Substitutions in a minibinder against Spx

The target was the regulatory protein Spx from Arsenophonus.

Target sequence: MSTSASYILYGIKNCDTIKKARQWLDNHHIIYQFHDYRTDGISIELLEIFIQYLGWEALINKCGTTWKKLSDEQKANIIDVASAKELMLKYPAIIKRPLLTTTGNHYLLGFSIDQYQQFIYHRG

Starting binder sequence: SQAEMIFDQIAVHYAQYMRDPNPSRKDIRYLLRHVRNARRLLRNPRYRREQGVSRRQKRYRMRELRRFRRGLRRLLRR

Predicted starting complex, target first:
């Protein structure tokens, strides 16, 4: 396990899964920076990096209210990287969270205790 | 161990902040909270037993954490 890694947790402050992830990280005394998509923003450059490592389809939260409030036409227009980027820039709340990253270009989307333990302690 | 990881993370961030010409005051205060918590844990004999922290390791880490605290406080006074 890399003991010198720096961690950034991306998401939206009041989201239930973000609260769970932060509680786990705090209970394990992990030093991390929290990046709120709404208050701290998201750049096209950062989003392109996320897409490179995770893929645009994985990043869109189709289970949340932001996606469900889109018209059928809006949903049908999300067909590639370009349309997905436009959507995520316009509606940051549609981006799946949490997203935990390290300085070594490792990316973990979603929260589970087993995945966080492996990501922090046993990353290969 | 968890104790070793906590100490190593603090040490790495401390070194980064000492090299930074204009570190964030919010980030300095955040690291100070981690220093305080690490010292509290190392003073607890049950925690040291659970984590396998020897008396020598405790003395060394406590000395370094005191040094880190002093350096971080100096940064905040600027």
């Amino acid at each position: 396990m890399s003991t010198s890694a720096s961690y950034i947790l991306y998401g939206i402050k009041n989201c239930d899964t973000i609260k769970k992830a932060r509680q786990w990280l705090d209970n394990h005394h992990i030093i991390y920076q929290f990046h709120d998509y709404r208050t701290d923003g998201i750049s096209i450059e950062l989003l392109e990096i996320f897409i490179q490592y995770l893929g645009w389809e994985a990043l869109i939260n189709k289970c949340g209210t932001t996606w469900k409030k889109l018209s059928d036409e809006q949903k049908a227009n999300i067909i590639d990287v370009a349309s997905a980027k436009e959507l995520m820039l316009k509606y940051p709340a549609i981006i799946k969270r949490p997203l935990l990253t390290t300085t070594g270009n490792h990316y973990l989307l979603g929260f589970s205790i087993d995945q966080y333990q492996q990501f922090i302690y046993h990353r290969g | 161990s968890q104790a070793e990881m906590i100490f190593d993370q603090i040490a790495v961030h401390y070194a980064q902040y000492m090299r930074d010409p204009n570190p964030s005051r919010k980030d300095i205060r955040y690291l100070l909270r981690h220093v305080r918590n690490a010292r509290r844990l190392l003073r607890n004999p049950r925690y040291r037993r659970e984590q396998g922290v020897s008396r020598r390791q405790k003395r060394y880490r406590m000395r370094e954490l005191r040094r880190f605290r002093r350096g971080l406080r100096r940064l905040l006074r600027r």

Every structure and binding outcome described here was predicted by computation, and none was measured.

1. Y30W replaced a tyrosine in binder helix 2 that lay against target I31 and hydrogen-bonded to the backbone of target Y32. Predicted binding was weaker, and the starting design remained the current lead. The variant could not be placed reliably on the target. The larger indole, which has no hydroxyl, probably could not reproduce the backbone bond.

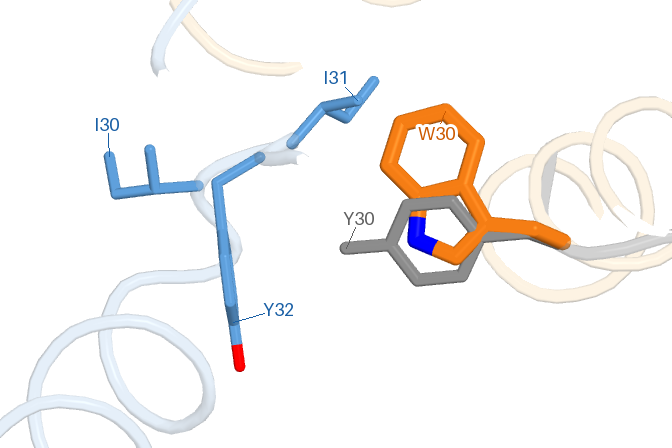
Y30W laid onto the earlier design's pose near target I30, I31 and Y32, with the old side chain gray, the new one orange and target residues blue. Each close-up shows one of several predicted models, with close polar atoms joined by dashes; the discussion ignores those that don't recur across predictions.

2. Q2F put an aromatic ring at the start of binder helix 1, where glutamine had only grazed target H28. The result was a predicted loss. No dependable binding arrangement emerged, and the faint original contact did not explain why.

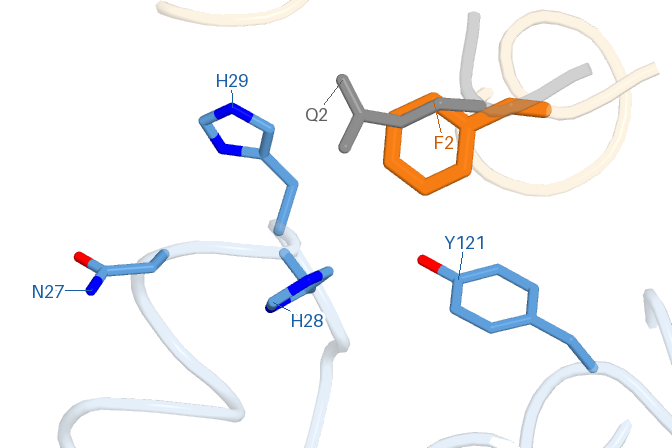
Q2F beside target N27, H28, H29 and Y121.

3. Q2E exchanged the same glutamine, at the edge of target H28, for an acid of similar size. This weakened predicted binding and left the binder's position uncertain. Since the shape hardly changed, the negative charge may have been unwelcome here.

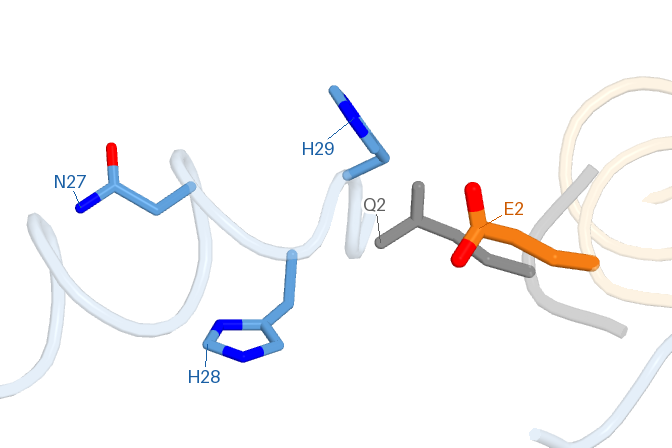
Q2E beside target N27, H28 and H29.

4. N37D turned an amide into an acid in binder helix 2, at a residue that just brushed target H29. A large predicted gain followed, and the variant became the current lead. D37 still only brushed H29, so its contacts did not account for the gain. The carboxylate might have interacted electrostatically with the histidine, or steadied its own helix among binder R33, R36 and R40.

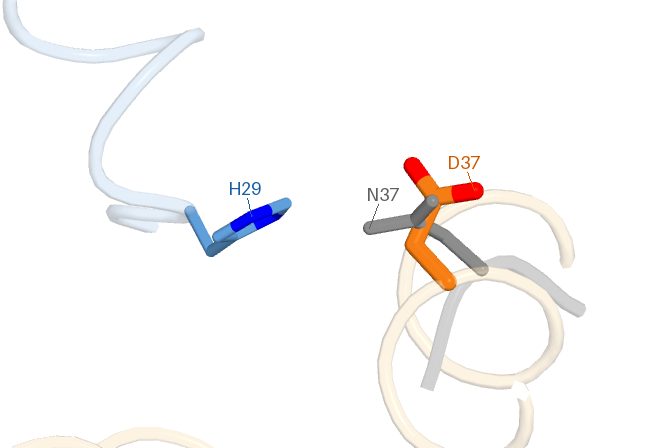
N37D next to target H29.

5. Y30F removed the hydroxyl from binder Y30, which in the current lead rested on target I31 and hydrogen-bonded to the backbone of target I30 and Y32. Predicted binding was much weaker, and the substitution was dropped. The modelled complex was too uncertain to show new contacts. Because phenylalanine keeps the ring, the loss pointed to the hydroxyl and its backbone bonds.

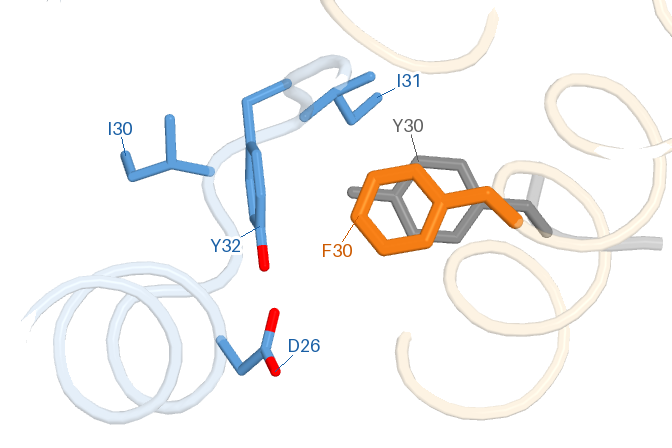
Y30F among target D26, I30, I31 and Y32.

6. Q9H altered a glutamine in binder helix 1 that hydrogen-bonded to the backbone of target A5 and I31 and also leaned on I31. The variant suffered a large predicted loss and had no well-defined placement. A shorter, stiffer histidine probably could not present its donor and acceptor where the glutamine amide had met the backbone.

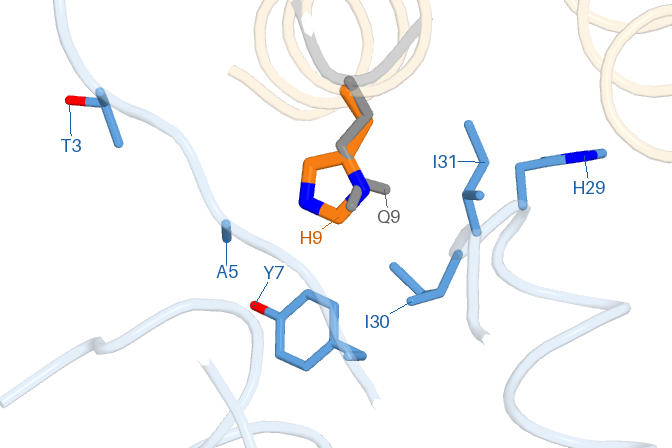
Q9H with target T3, A5, Y7, H29, I30 and I31.

7. L41W enlarged a leucine in binder helix 2 that sat against target H29. Predicted binding fell sharply, leaving the current lead unchanged. No trustworthy bound structure was obtained. The space beside H29 may have suited leucine while being too tight for an indole.

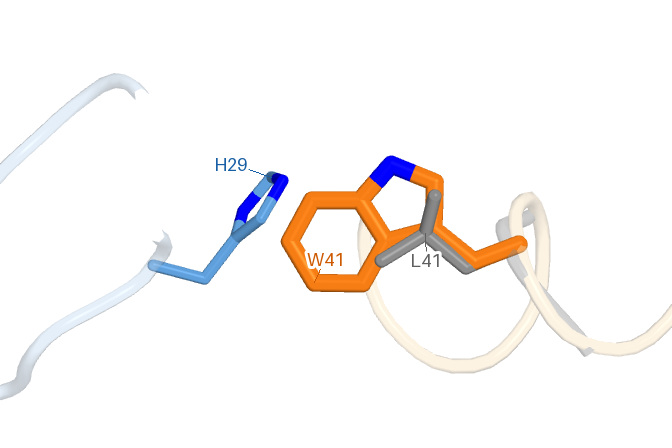
L41W laid onto the earlier design's pose beside target H29.

8. M5F replaced a methionine in binder helix 1 that nestled against target I30 and Y121. Predicted binding was stronger, and this variant, carrying N37D as well, became the current lead. F5 kept those contacts and also reached target I120, although binder Q9 lost its bond to the backbone of target A5. The rigid ring probably covered this hydrophobic patch well enough to outweigh the missing bond.

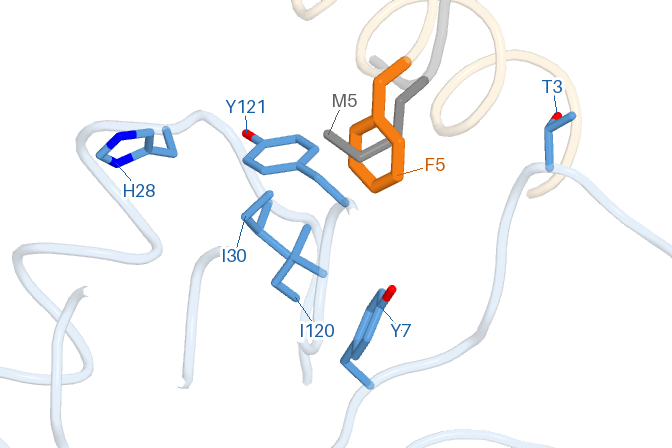
M5F with target T3, Y7, H28, I30, I120 and Y121.

9. R46A trimmed an arginine in binder helix 3 that had no persistent contact with the target. Predicted binding was essentially unchanged, and the substitution was not carried forward. The alanine likewise stayed out of the interface, suggesting that neither length nor charge mattered much here.

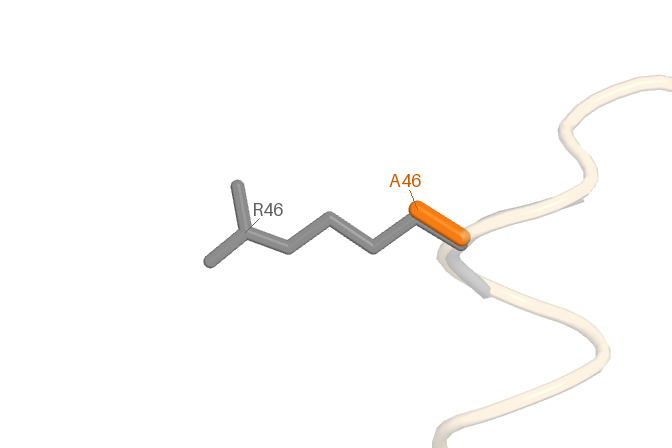
R46A, with no target residue near enough to be drawn.

10. I6S and H13I were made together in binder helix 1, where I6 had contacted target H29 and H13 had contacted target I31. The pair produced a large predicted loss, with no reliable placement of the binder. Serine may have given up nonpolar packing, and the branched isoleucine may have fitted worse than a flat imidazole. Neither was tried alone, so their effects could not be separated.

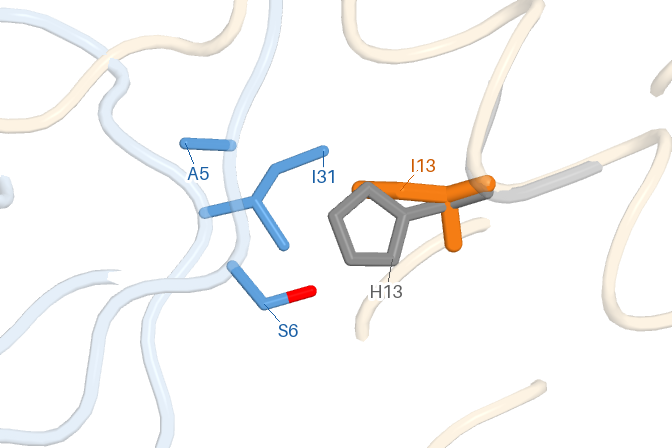
H13I laid onto the earlier design's pose near target A5, S6 and I31.

11. Q16A shortened a glutamine in binder helix 1 that did not consistently reach the target. The variant came out about level with the current lead in predicted binding, and Q16 was retained. A16 made no lasting contact either, as would be expected for a position outside the binding face.

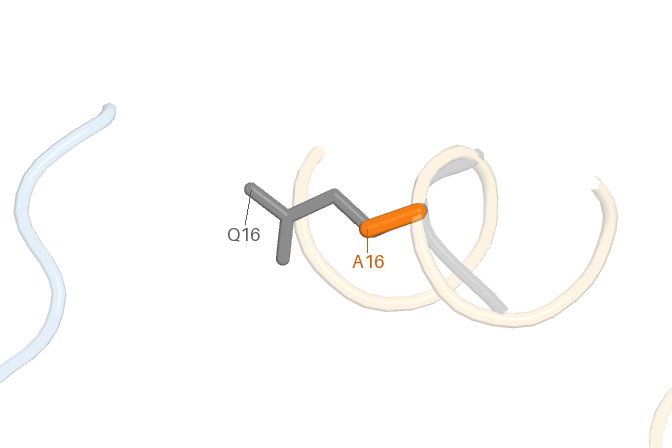
Q16A, with no target residue within drawing range.

12. Y30E placed an acid at binder position 30, where tyrosine lay on target I31 and bonded to the backbone of target Y32. Predicted binding became far weaker. E30 only skimmed Y32, keeping neither the packing nor the hydrogen bond. A carboxylate cannot donate a hydrogen bond as a hydroxyl can, and its charge was probably costly beside backbone carbonyls and a nonpolar side chain.

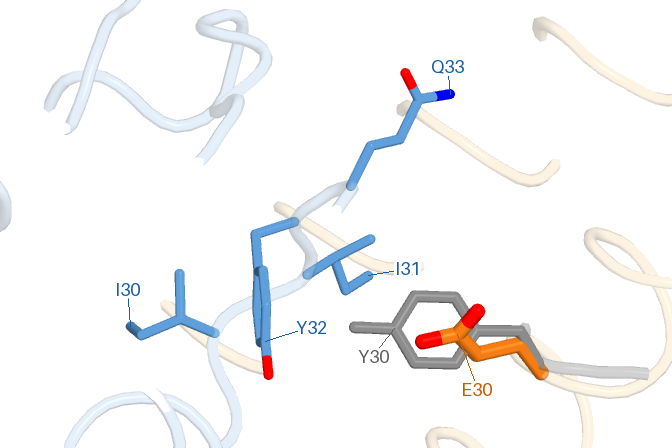
Y30E alongside target I30, I31, Y32 and Q33.

13. Y30A cut the same tyrosine back to a methyl group, removing the side chain that had met target I31 and the Y32 backbone. This gave a predicted loss, though a smaller one than glutamate had. A30 had no sustained contact with the target. Leaving the site empty apparently cost less than filling it with a mismatched group.

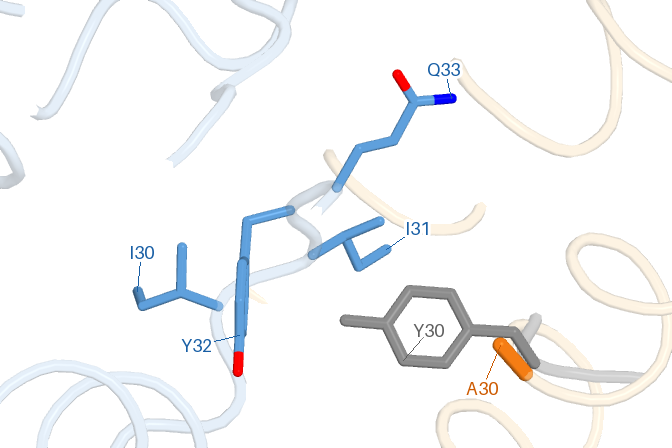
Y30A alongside target I30, I31, Y32 and Q33.

14. F5Y added a hydroxyl to the binder ring that covered target I30, I120 and Y121. Predicted binding was weaker, so phenylalanine stayed. Y5 preserved those contacts and added both packing and a hydrogen bond with target Y7, so the contacts alone did not explain the loss. Partly burying the hydroxyl may have cost more in lost hydration than the new bond returned.

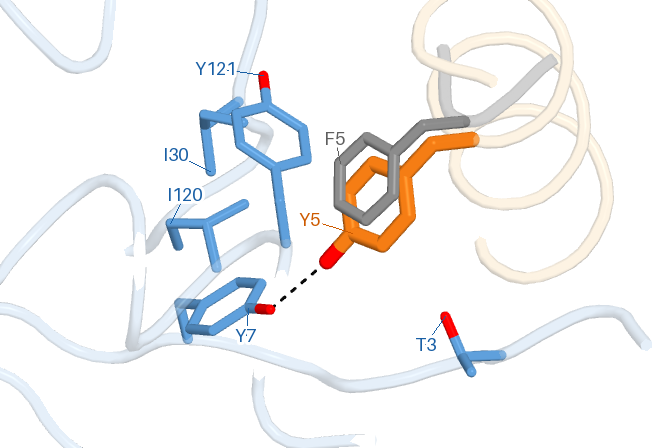
F5Y with target T3, Y7, I30, I120 and Y121.

15. Y30F and L31V changed neighbours in binder helix 2. Y30 had engaged target I31 and the backbone of target Y32, while L31 had made only glancing contact with I31. Together they brought a large predicted loss. F30 lay against I31 and Y32 without the hydrogen bond, and V31 remained marginal. Binder Q9 gained a bond to the backbone of target H29 and contact with target I30. These additions apparently could not replace the hydroxyl, in line with variant 5, although L31V may have contributed to the loss.

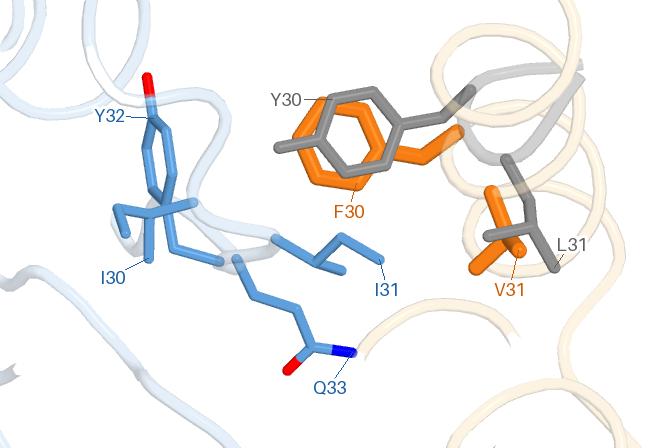
Y30F and L31V near target I30, I31, Y32 and Q33.

16. I10F and Y30F combined changes in binder helices 1 and 2. I10 had scarcely reached target I31, whereas Y30 had rested on it and bonded to the backbone of target Y32. Predicted binding was much weaker than for the current lead, and the binding geometry was unresolved. The missing hydroxyl could have been enough to cause this, leaving the effect of I10F unknown.

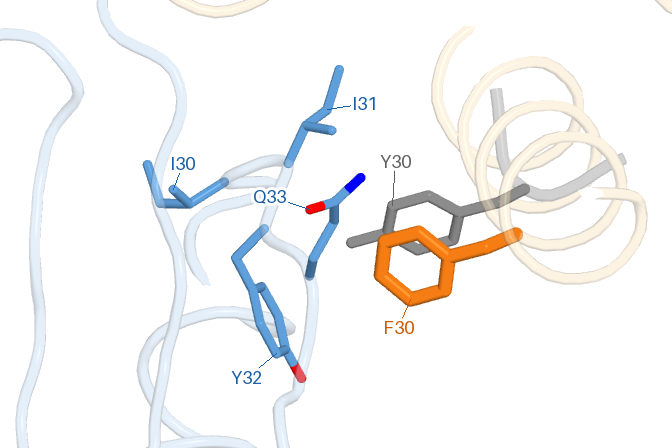
Y30F near target I30, I31, Y32 and Q33.

17. Q2K and V12A were paired in binder helix 1, where Q2 had lightly touched target H28 and Y121, and V12 had sat against target S4. The outcome was a predicted gain, and both were carried forward. K2 settled against Y121, and A12 maintained contact with S4. Lysine's long aliphatic stem may have suited the aromatic ring, while alanine may have favored the helix without giving up its contact. The gain could not be assigned to either substitution alone.

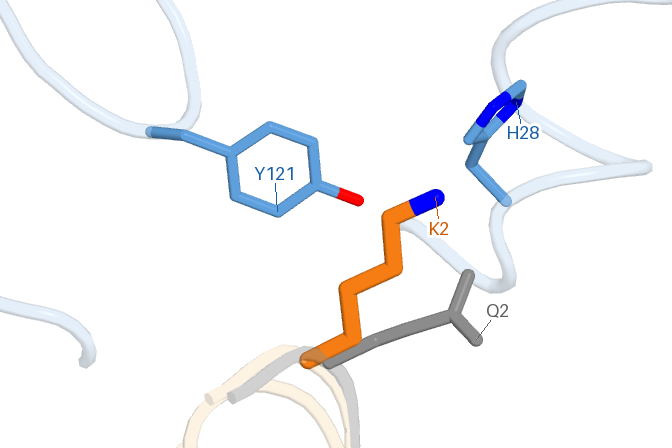
Q2K beside target H28 and Y121.

The best design overall was variant 17, which carried Q2K, M5F, V12A and N37D and had much stronger predicted binding than the start, with a confidently modelled interface.

Final binder sequence: SKAEFIFDQIAAHYAQYMRDPNPSRKDIRYLLRHVRDARRLLRNPRYRREQGVSRRQKRYRMRELRRFRRGLRRLLRR

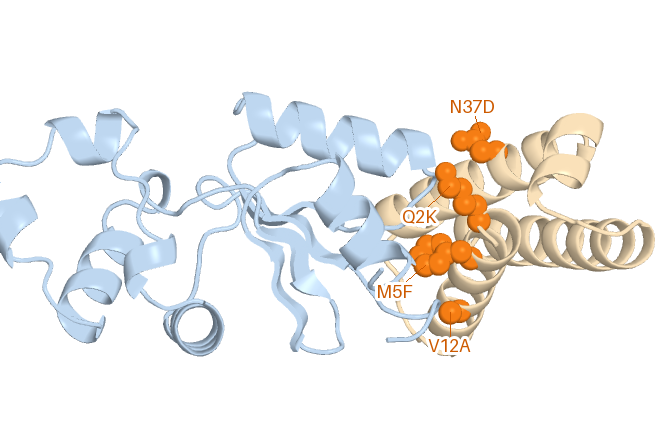
The whole final complex, with the target pale blue, the binder pale orange and side chains that differ from the start as orange spheres.

The predictions favored a binder that hydrogen-bonded to the backbone of the target loop from H29 to Y32 and packed around its side chains. In the final model, binder Q9 bonded to the backbone of target I31, and binder Y30 to that of target I30 and Y32. Glutamine was preferred to histidine at position 9, and tyrosine to every replacement tried at position 30, probably because it offered both ring and hydroxyl. Binder I6, H13, H34 and L41 surrounded target H29 and I31, and binder D27 bonded to target Q33, though H34 and D27 were never varied.

The target patch of I30, I120 and Y121 favored a nonpolar ring at binder position 5, with phenylalanine ahead of methionine and tyrosine. Aspartate was strongly preferred to asparagine at binder position 37, for reasons the contacts left open, and K2 and A12 were favored as a pair. The predictions argued against phenylalanine or glutamate at position 2, tryptophan at position 41, and I6S combined with H13I. Trimming binder Q16 or R46, outside the interface, made little predicted difference.